The target was an SRPBCC family protein from Frankia.

Target sequence: MGDVASSRRHVWVEAAAERVWALVGDPGAIAAWFPSIVACEMSGSTRTCTLRSGEVVAEEIITVDDALMRLQYRIVRGIDVESHLGTVDVIPDGNHRCLVLYATDVRPDDLAGPLGTSVERALDLLAERFEQPSTRPD

Starting nanobody, numbered sequentially along the chain: QVQLVESGGGLVQPGGSLRLSCAASRSLSSGTMMGWYRQAPGKERESVASHGGSGSKYYADSVKGRFTISRDNAKNTVYLQMNSLKPEDTAVYYCTTFDFADFERSWGQGTQVTVSS

Here is the predicted structure of the unmutated complex.
């Protein structure tokens, strides 16, 4: 078996951290911003996601910490990982932007790169969501 | 919309060998796992072996030391060499791909492997 490998991606978002956290810090809202997830259902701490492919992936929510603006979860069923921990952090930078970090720790280790690619796509779309042209002054 | 075509299944006596092949209809990214699942009658489909584009390999405990997965990226093909076959290995074997970069999965139609005396 491979060792645990890590990836981490980031994006700057032109919005206050609290606005971004309202979306990414809600575990049940992941389908609104993660492009391959079309539906999401919460039951207690279990998040069940339906992928565009039709597959159903079960995840366990480990951490939702509003003070840190940190969400952590594990994939537990539905796709082949031996172990997985996803971590999303929102870090304020003044009142008008924030840094979003999204880390993946995974086994087997060659999944870290591909999962980093899927995360990067999700982060890019997240940032675009908050950078709409309608923010132009009158 | 990757098509996967398995071959190499059949009937074999205990202790025998088979080699399964699975060809993808087009080139797959290095972020795509190719592998094999199996499903015996009345049982859930289970992972058997997987091969990452960068060379990582996974084997279920029940097949370690008997099965070997290999991958030819130039031919978009994964192989499963199955040695020392046991009746418990009897199942439909499905080729599968999963692209962790976009969470897309494809399945083959399955090939029957039967191990009996």
């Amino acid at each position: 078996m491979g060792d645990v490998a890590s990836s981490r991606r980031h994006v700057w978002v032109e919005a206050a951290a609290e606005r971004v956290w309202a979306l990414v810090g809600d575990p049940g809202a992941i389908a609104a911003w993660f492009p391959s997830i079309v539906a999401c259902e919460m039951s207690g701490s279990t998040r069940t996601c339906t992928l565009r492919s039709g597959e159903v992936v079960a995840e366990e929510i480990i951490t939702v910490d509003d003070a840190l603006m940190r969400l952590q979860y594990r994939i537990v069923r539905g796709i082949d990982v031996e172990s997985h921990l996803g971590t999303v952090d929102v870090i304020p930078d003044g009142n008008h932007r924030c840094l979003v970090l999204y880390a993946t720790d995974v086994r087997p280790d060659d999944l870290a790169g591909p999962l980093g690619t899927s995360v990067e796509r999700a982060l890019d779309l997240l940032a675009e969501r908050f950078e709409q042209p309608s923010t132009r002054p009158d | 919309q990757v098509q996967l075509v398995e071959s190499g299944g059949g009937l074999v006596q205990p202790g025998g060998s088979l080699r399964l092949s699975c060809a993808a209809s087009r080139s797959l990214s290095s972020g795509t796992m190719m592998g094999w699942y199996r499903q015996a009658p009345g049982k859930e489909r289970e992972s058997v072996a997987s091969h990452g584009g960068s060379g990582s390999k996974y084997y279920a405990d029940s097949v370690k030391g008997r099965f070997t997965i290999s991958r030819d990226n130039a031919k978009n093909t994964v192989y499963l060499q199955m040695n020392s076959l046991k009746p418990e290995d009897t199942a439909v074997y499905y080729c599968t791909t999963f692209d962790f970069a976009d969470f897309e999965r494809s399945w083959g139609q399955g090939t029957q492997v039967t191990v009996s005396s």

The structures here were computed, so read every binding effect as a prediction rather than a measurement.

## Candidate 1: K57T

The nanobody's K57, in CDR2, had no lasting contact with the target. The K57T change was predicted to be neutral for binding. Threonine made no steady contact either, which probably explains the indifference. The starting design remained the current lead.

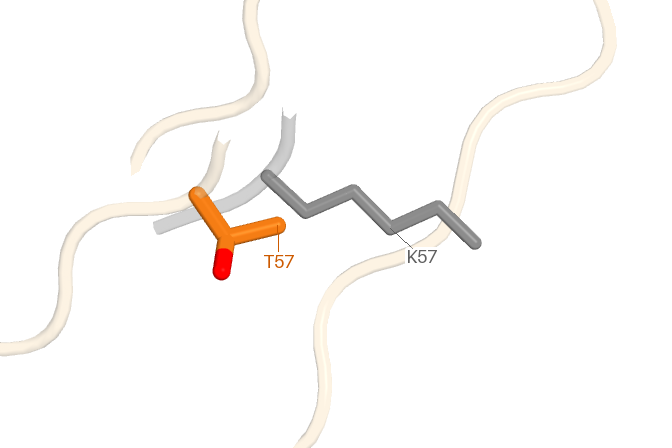
K57T, with the old side chain gray and the new one orange; target residues, blue in other close-ups, are too distant to appear. The close-ups each come from a single predicted structure, whose polar contacts are dashed; the text goes by what most predictions agree on, which may be fewer bonds.

## Candidate 2: G52F, F100H, A101R

G52 in CDR2 had no steady partner. In CDR3, F100 lay against target I79, V81, L111, P114 and L115, while A101 touched target T117. The variant's predicted affinity came out behind the current lead's. No reliable pose emerged; putting polar histidine on a hydrophobic patch was one plausible cause.

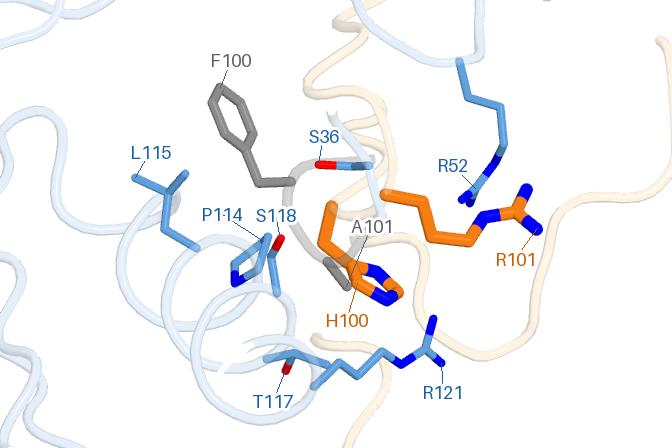
F100H and A101R with target P114, L115, T117, S118 and R121.

## Candidate 3: G52A, S54D, S56F

Within CDR2, G52 was unengaged, while S54 and S56 hydrogen-bonded to target D110. Together, these mutations weakened predicted affinity. The nanobody could not be placed with confidence. Losing both hydroxyls and bringing a negative charge near D110 may have contributed.

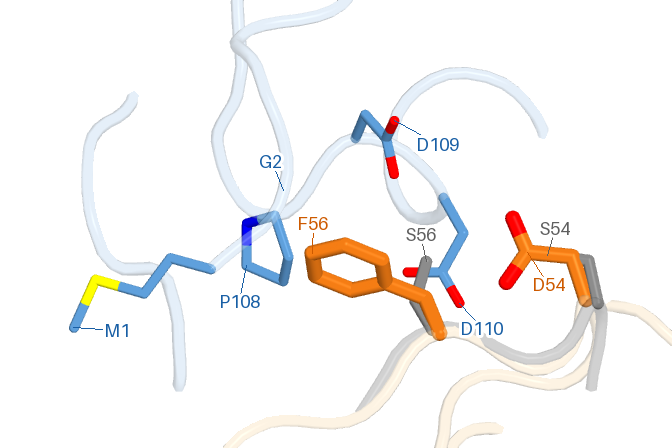
S54D and S56F, overlaid on the earlier pose, with target P108, D109 and D110.

## Candidate 4: F100S

Besides covering the hydrophobic patch, the binder's F100 made a backbone hydrogen bond to target S118. The F100S variant was expected to associate less readily than the current lead. Its pose was uncertain, but small, polar serine probably could not replace the ring's nonpolar surface.

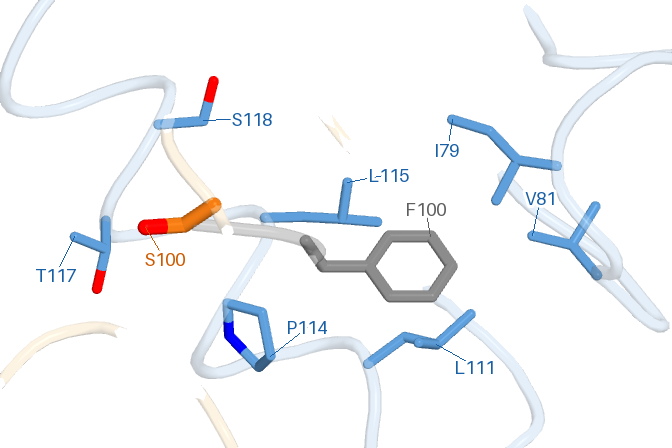
F100S with target I79, V81, L111, P114 and L115.

## Candidate 5: A101V

A101 in CDR3 rested against T117 on a target helix. Variant A101V showed a predicted gain in affinity and became the current lead.

Valine reached target P114 as well as T117, and its backbone took over F100's hydrogen bond to target S118. Binder D102 gained a salt bridge with target R121, while binder S54 lost a hydrogen bond to target D110. The compact branched side chain likely fitted the helix surface more snugly.

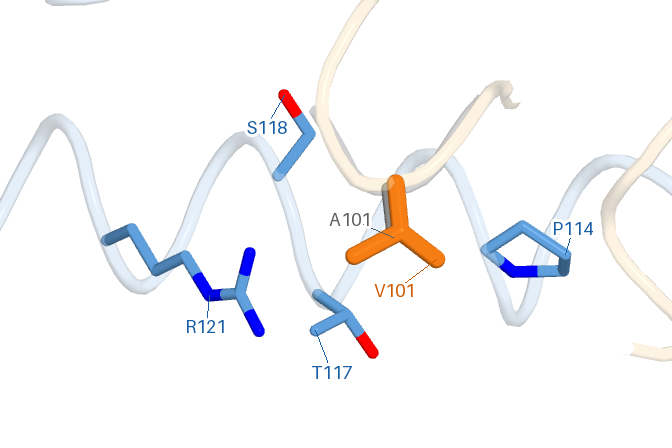
A101V with target P114, T117, S118 and R121.

## Candidate 6: V101H

The binder's V101 now sat against target P114 and T117. The V101H change was predicted to hurt binding badly. No dependable pose was found; histidine may have been too large or too polar for that spot.

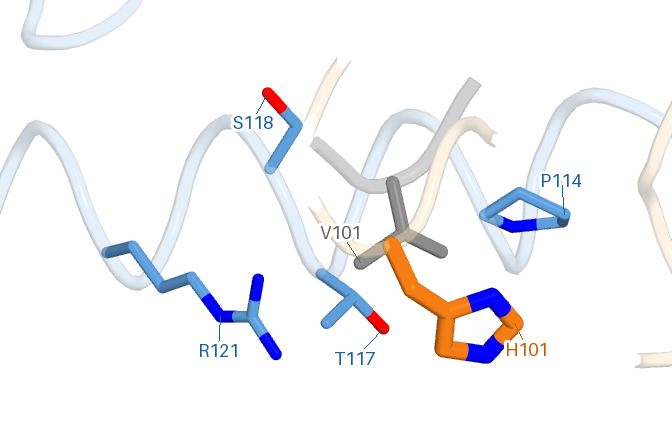
V101H, overlaid on the earlier pose, with target P114, T117, S118 and R121.

## Candidate 7: V101W

This mutation put tryptophan in place of the same valine beside target P114 and T117. The variant's computed affinity came out far behind the current lead's. Its placement was unresolved too. Since tryptophan is largely hydrophobic, bulk looked like the problem it shared with histidine.

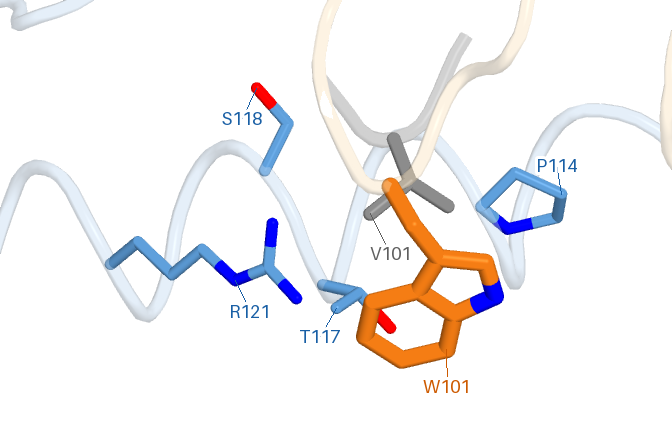
V101W, overlaid on the earlier pose, with target P114, T117, S118 and R121.

## Candidate 8: G52F

G52 in CDR2 had no side chain and no stable target contact. G52F improved predicted affinity for the target and was carried forward.

The ring settled against target D80, P108 and L111, apparently filling unused space. Around D80, binder M33 and F100 gained packing and R105 a salt bridge, while binder S47 and S50 lost their hydrogen bonds. Candidate 2 had also contained G52F, which suggests its trouble lay in the CDR3 mutations.

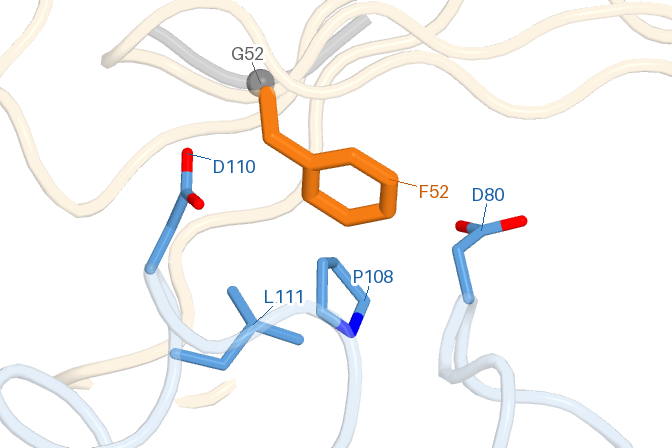
G52F with target D80, P108, D110 and L111.

## Candidate 9: R105Y

R105 in CDR3 formed salt bridges with target E55 and D80 and hydrogen-bonded to the target's G78 backbone. The R105Y variant was expected to associate about as readily as the current lead and was not kept. Tyrosine retained the E55 packing and G78 bond and added a backbone hydrogen bond to target S53, perhaps offsetting the lost charge.

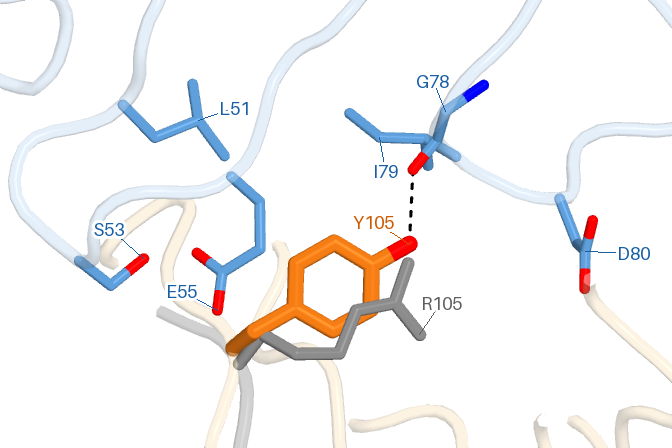
R105Y with target S53, E55, G78 and D80.

## Candidate 10: M33I

M33 in CDR1 leaned on target D80. Variant M33I showed a loss in modelled affinity. Isoleucine only grazed D80, which also lost its packing with binder F100 and its salt bridge with binder R105. Methionine's longer, flexible chain probably reached this loop better.

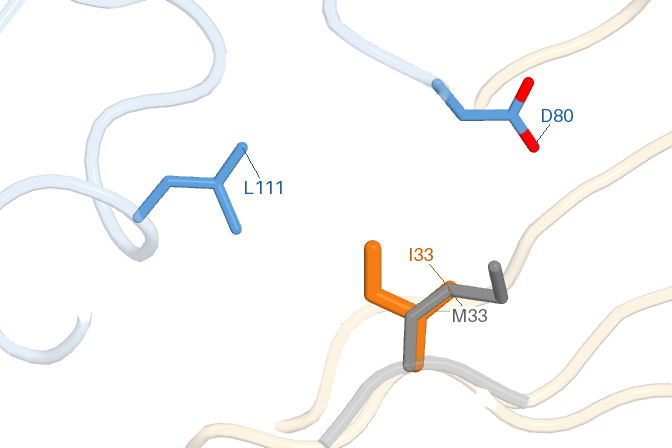
M33I with target D80 and L111.

## Candidate 11: F52Y, S56N

In CDR2, F52 contacted target D80, P108 and L111, while S56 touched P108 and hydrogen-bonded to target D110. The paired change was predicted to help binding, and this candidate became the current lead.

Tyrosine kept the ring's contacts, reached D110 and hydrogen-bonded to the D80 backbone. Asparagine bonded to both target D109 and D110. Extra hydrogen-bond donors plausibly suited this acidic surface, though neither mutation was tested alone.

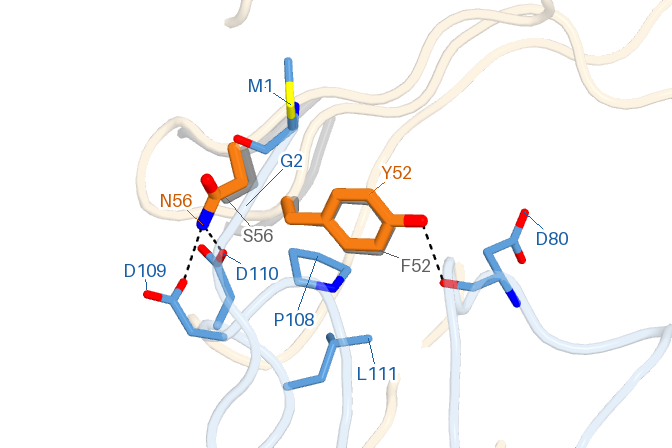
F52Y and S56N with target D80, P108, D109, D110 and L111.

## Candidate 12: G53P, S54K, K57T

In CDR2, G53 skimmed target D110, S54 hydrogen-bonded to it, and K57 brushed target M1 and E82. The variant's predicted affinity came out ahead of the current lead's, so all three mutations were kept.

Binder P53 and K54 both pressed against D110. Position 54 lost its side-chain hydrogen bond but kept the backbone one, and binder G55 added another. Proline may have stiffened the loop while lysine complemented the local negative charge, but their shares could not be separated. K57T alone had earlier looked neutral.

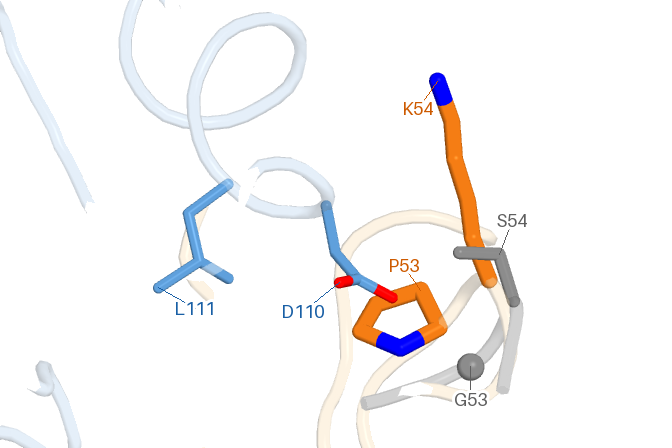
G53P and S54K with target D110 and L111.

## Candidate 13: Y52F, F100D

Binder Y52 bonded to the target's D80 backbone, and binder F100 covered target I79, D80, L111 and L115. These mutations sharply weakened predicted affinity.

The nanobody adopted a different pose, with its F52 against target D110 and P114 and its D100 salt-bridged to target R121. Phenylalanine at 52 had been tolerated before, so a charge facing the hydrophobic patch was the likelier cause.

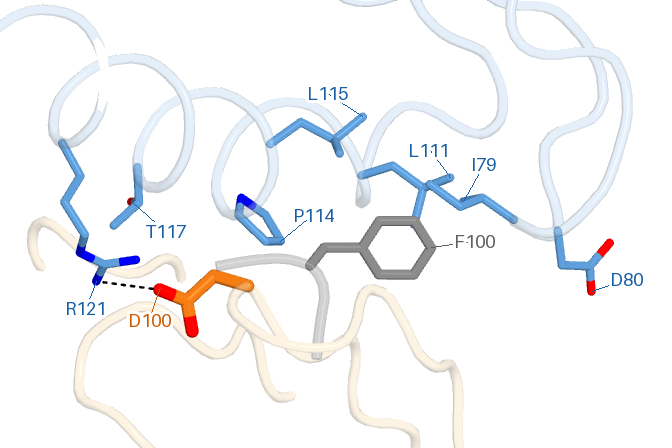
F100D with target I79, L111, P114, L115, T117 and R121.

## Candidate 14: Y52E, G55I, V101F

Binder Y52 lay among target D80, P108, D110 and L111, the G55 backbone bonded to target D110, and V101 met target P114 and T117. This variant was expected to associate far less readily than the current lead. With no trustworthy pose, the cause stayed open: charge repulsion at 52, loop strain at 55 and crowding at 101 were all plausible.

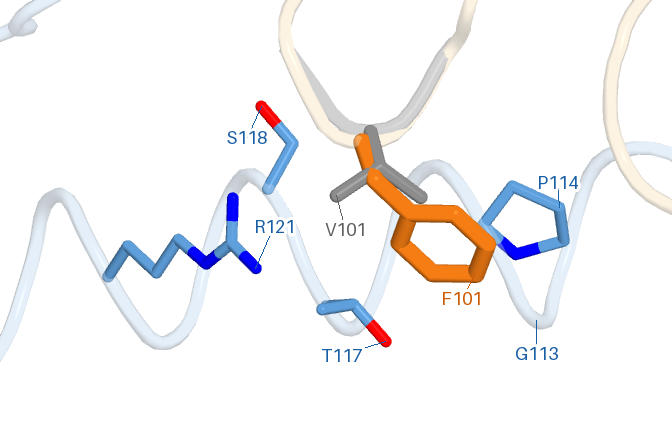
V101F, overlaid on the earlier pose, with target G113, P114, T117 and S118.

## Candidate 15: Y52T, F103L, R105H

Binder Y52 spanned target D80 and L111. In CDR3, F103 touched target S36, I79, L115 and S118, and R105 engaged target E55, G78 and D80. The variant showed a large loss in computed affinity.

T52 contacted only target D110, L103 sat on target F34 and S36, and H105 met target S53 and E55 without a salt bridge. The smaller side chains likely gave up too much contact, although none could be blamed individually.

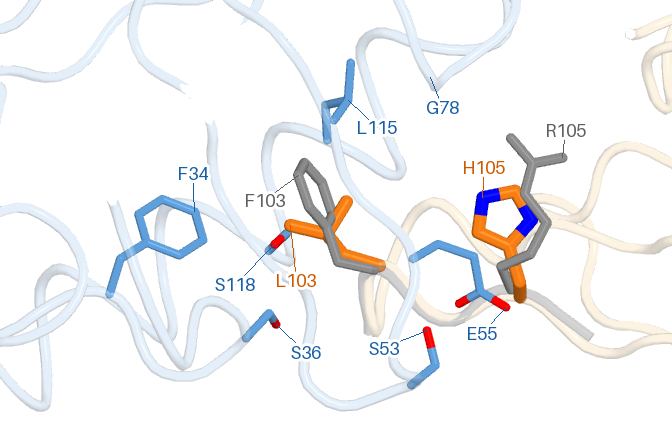
F103L and R105H with target F34, S36, S53, E55 and L115.

## Candidate 16: D102S

D102 in CDR3 had a salt bridge with target R121 and a backbone hydrogen bond to target S36. The D102S change was modelled as neutral for binding and was not adopted. Serine hardly reached S36, while binder F103 gained a backbone bond to target S53. The salt bridge may have been worth little, as is common for exposed ones.

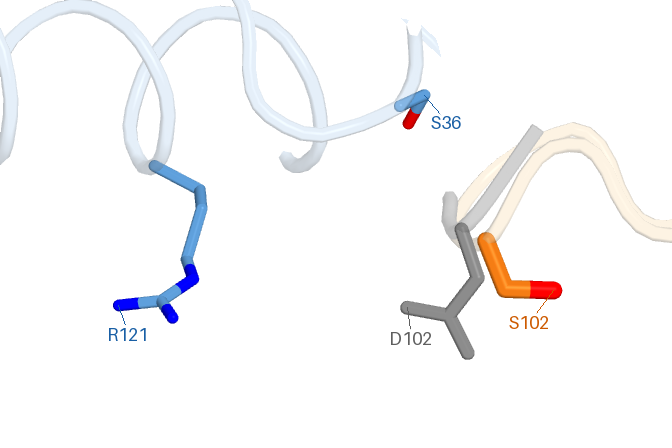
D102S with target S36 and R121.

## Candidate 17: F98Y

F98 in CDR3 nestled against target L51 and I79. The F98Y variant's predicted affinity came out behind the current lead's. Tyrosine kept only I79, and hydrogen bonds from binder R105 and W107 to target G78 and E55, respectively, disappeared. The hydroxyl probably fitted poorly in this nonpolar spot and disturbed its neighbours.

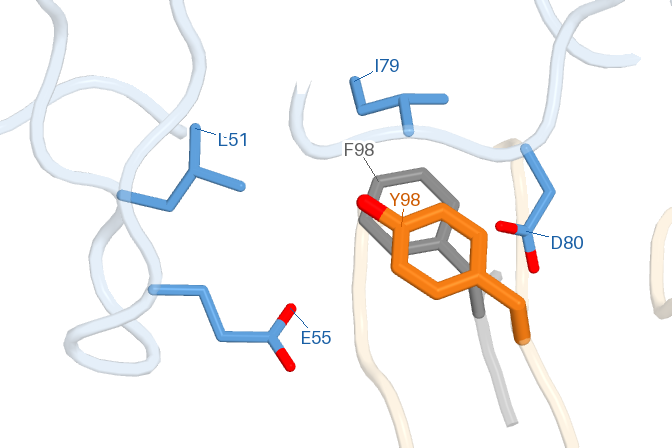
F98Y with target L51, E55, I79 and D80.

## The design and its lessons

Candidate 12 was the best overall, with predicted binding far better than the start's. It carried G52Y, G53P, S54K, S56N, K57T and A101V, and its interface was modelled with confidence.

Final sequence: QVQLVESGGGLVQPGGSLRLSCAASRSLSSGTMMGWYRQAPGKERESVASHYPKGNTYYADSVKGRFTISRDNAKNTVYLQMNSLKPEDTAVYYCTTFDFVDFERSWGQGTQVTVSS

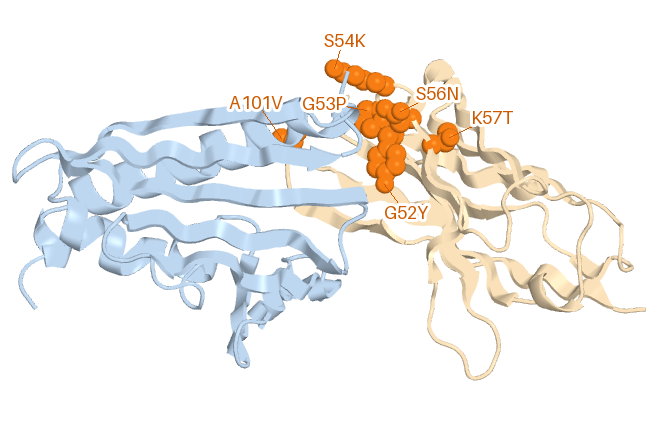
The final complex, with the target pale blue, the binder pale orange and side chains that differ from the start as orange spheres.

The predictions favored a hydrophobic CDR3, with phenylalanines at 98, 100 and 103 covering target L51, I79, L111 and L115. At binder position 101, valine suited target P114 and T117 better than alanine or a large ring.

Around that core, they favored hydrogen-bond donors facing target D80, D109 and D110: tyrosine at binder position 52, whose ring also supplied packing, asparagine at 56, and the backbone of the P53, K54, G55 stretch. Much of that evidence came from combined mutations. Methionine was preferred to isoleucine at binder position 33, whereas the charges at 57, 102 and 105 each appeared dispensable.

The changes to avoid, going by these predictions, were polar residues at binder position 100, bulk at 101, a hydroxyl on the ring at 98 and, less certainly, losing the ring at 52 or adding acidic residues to CDR2.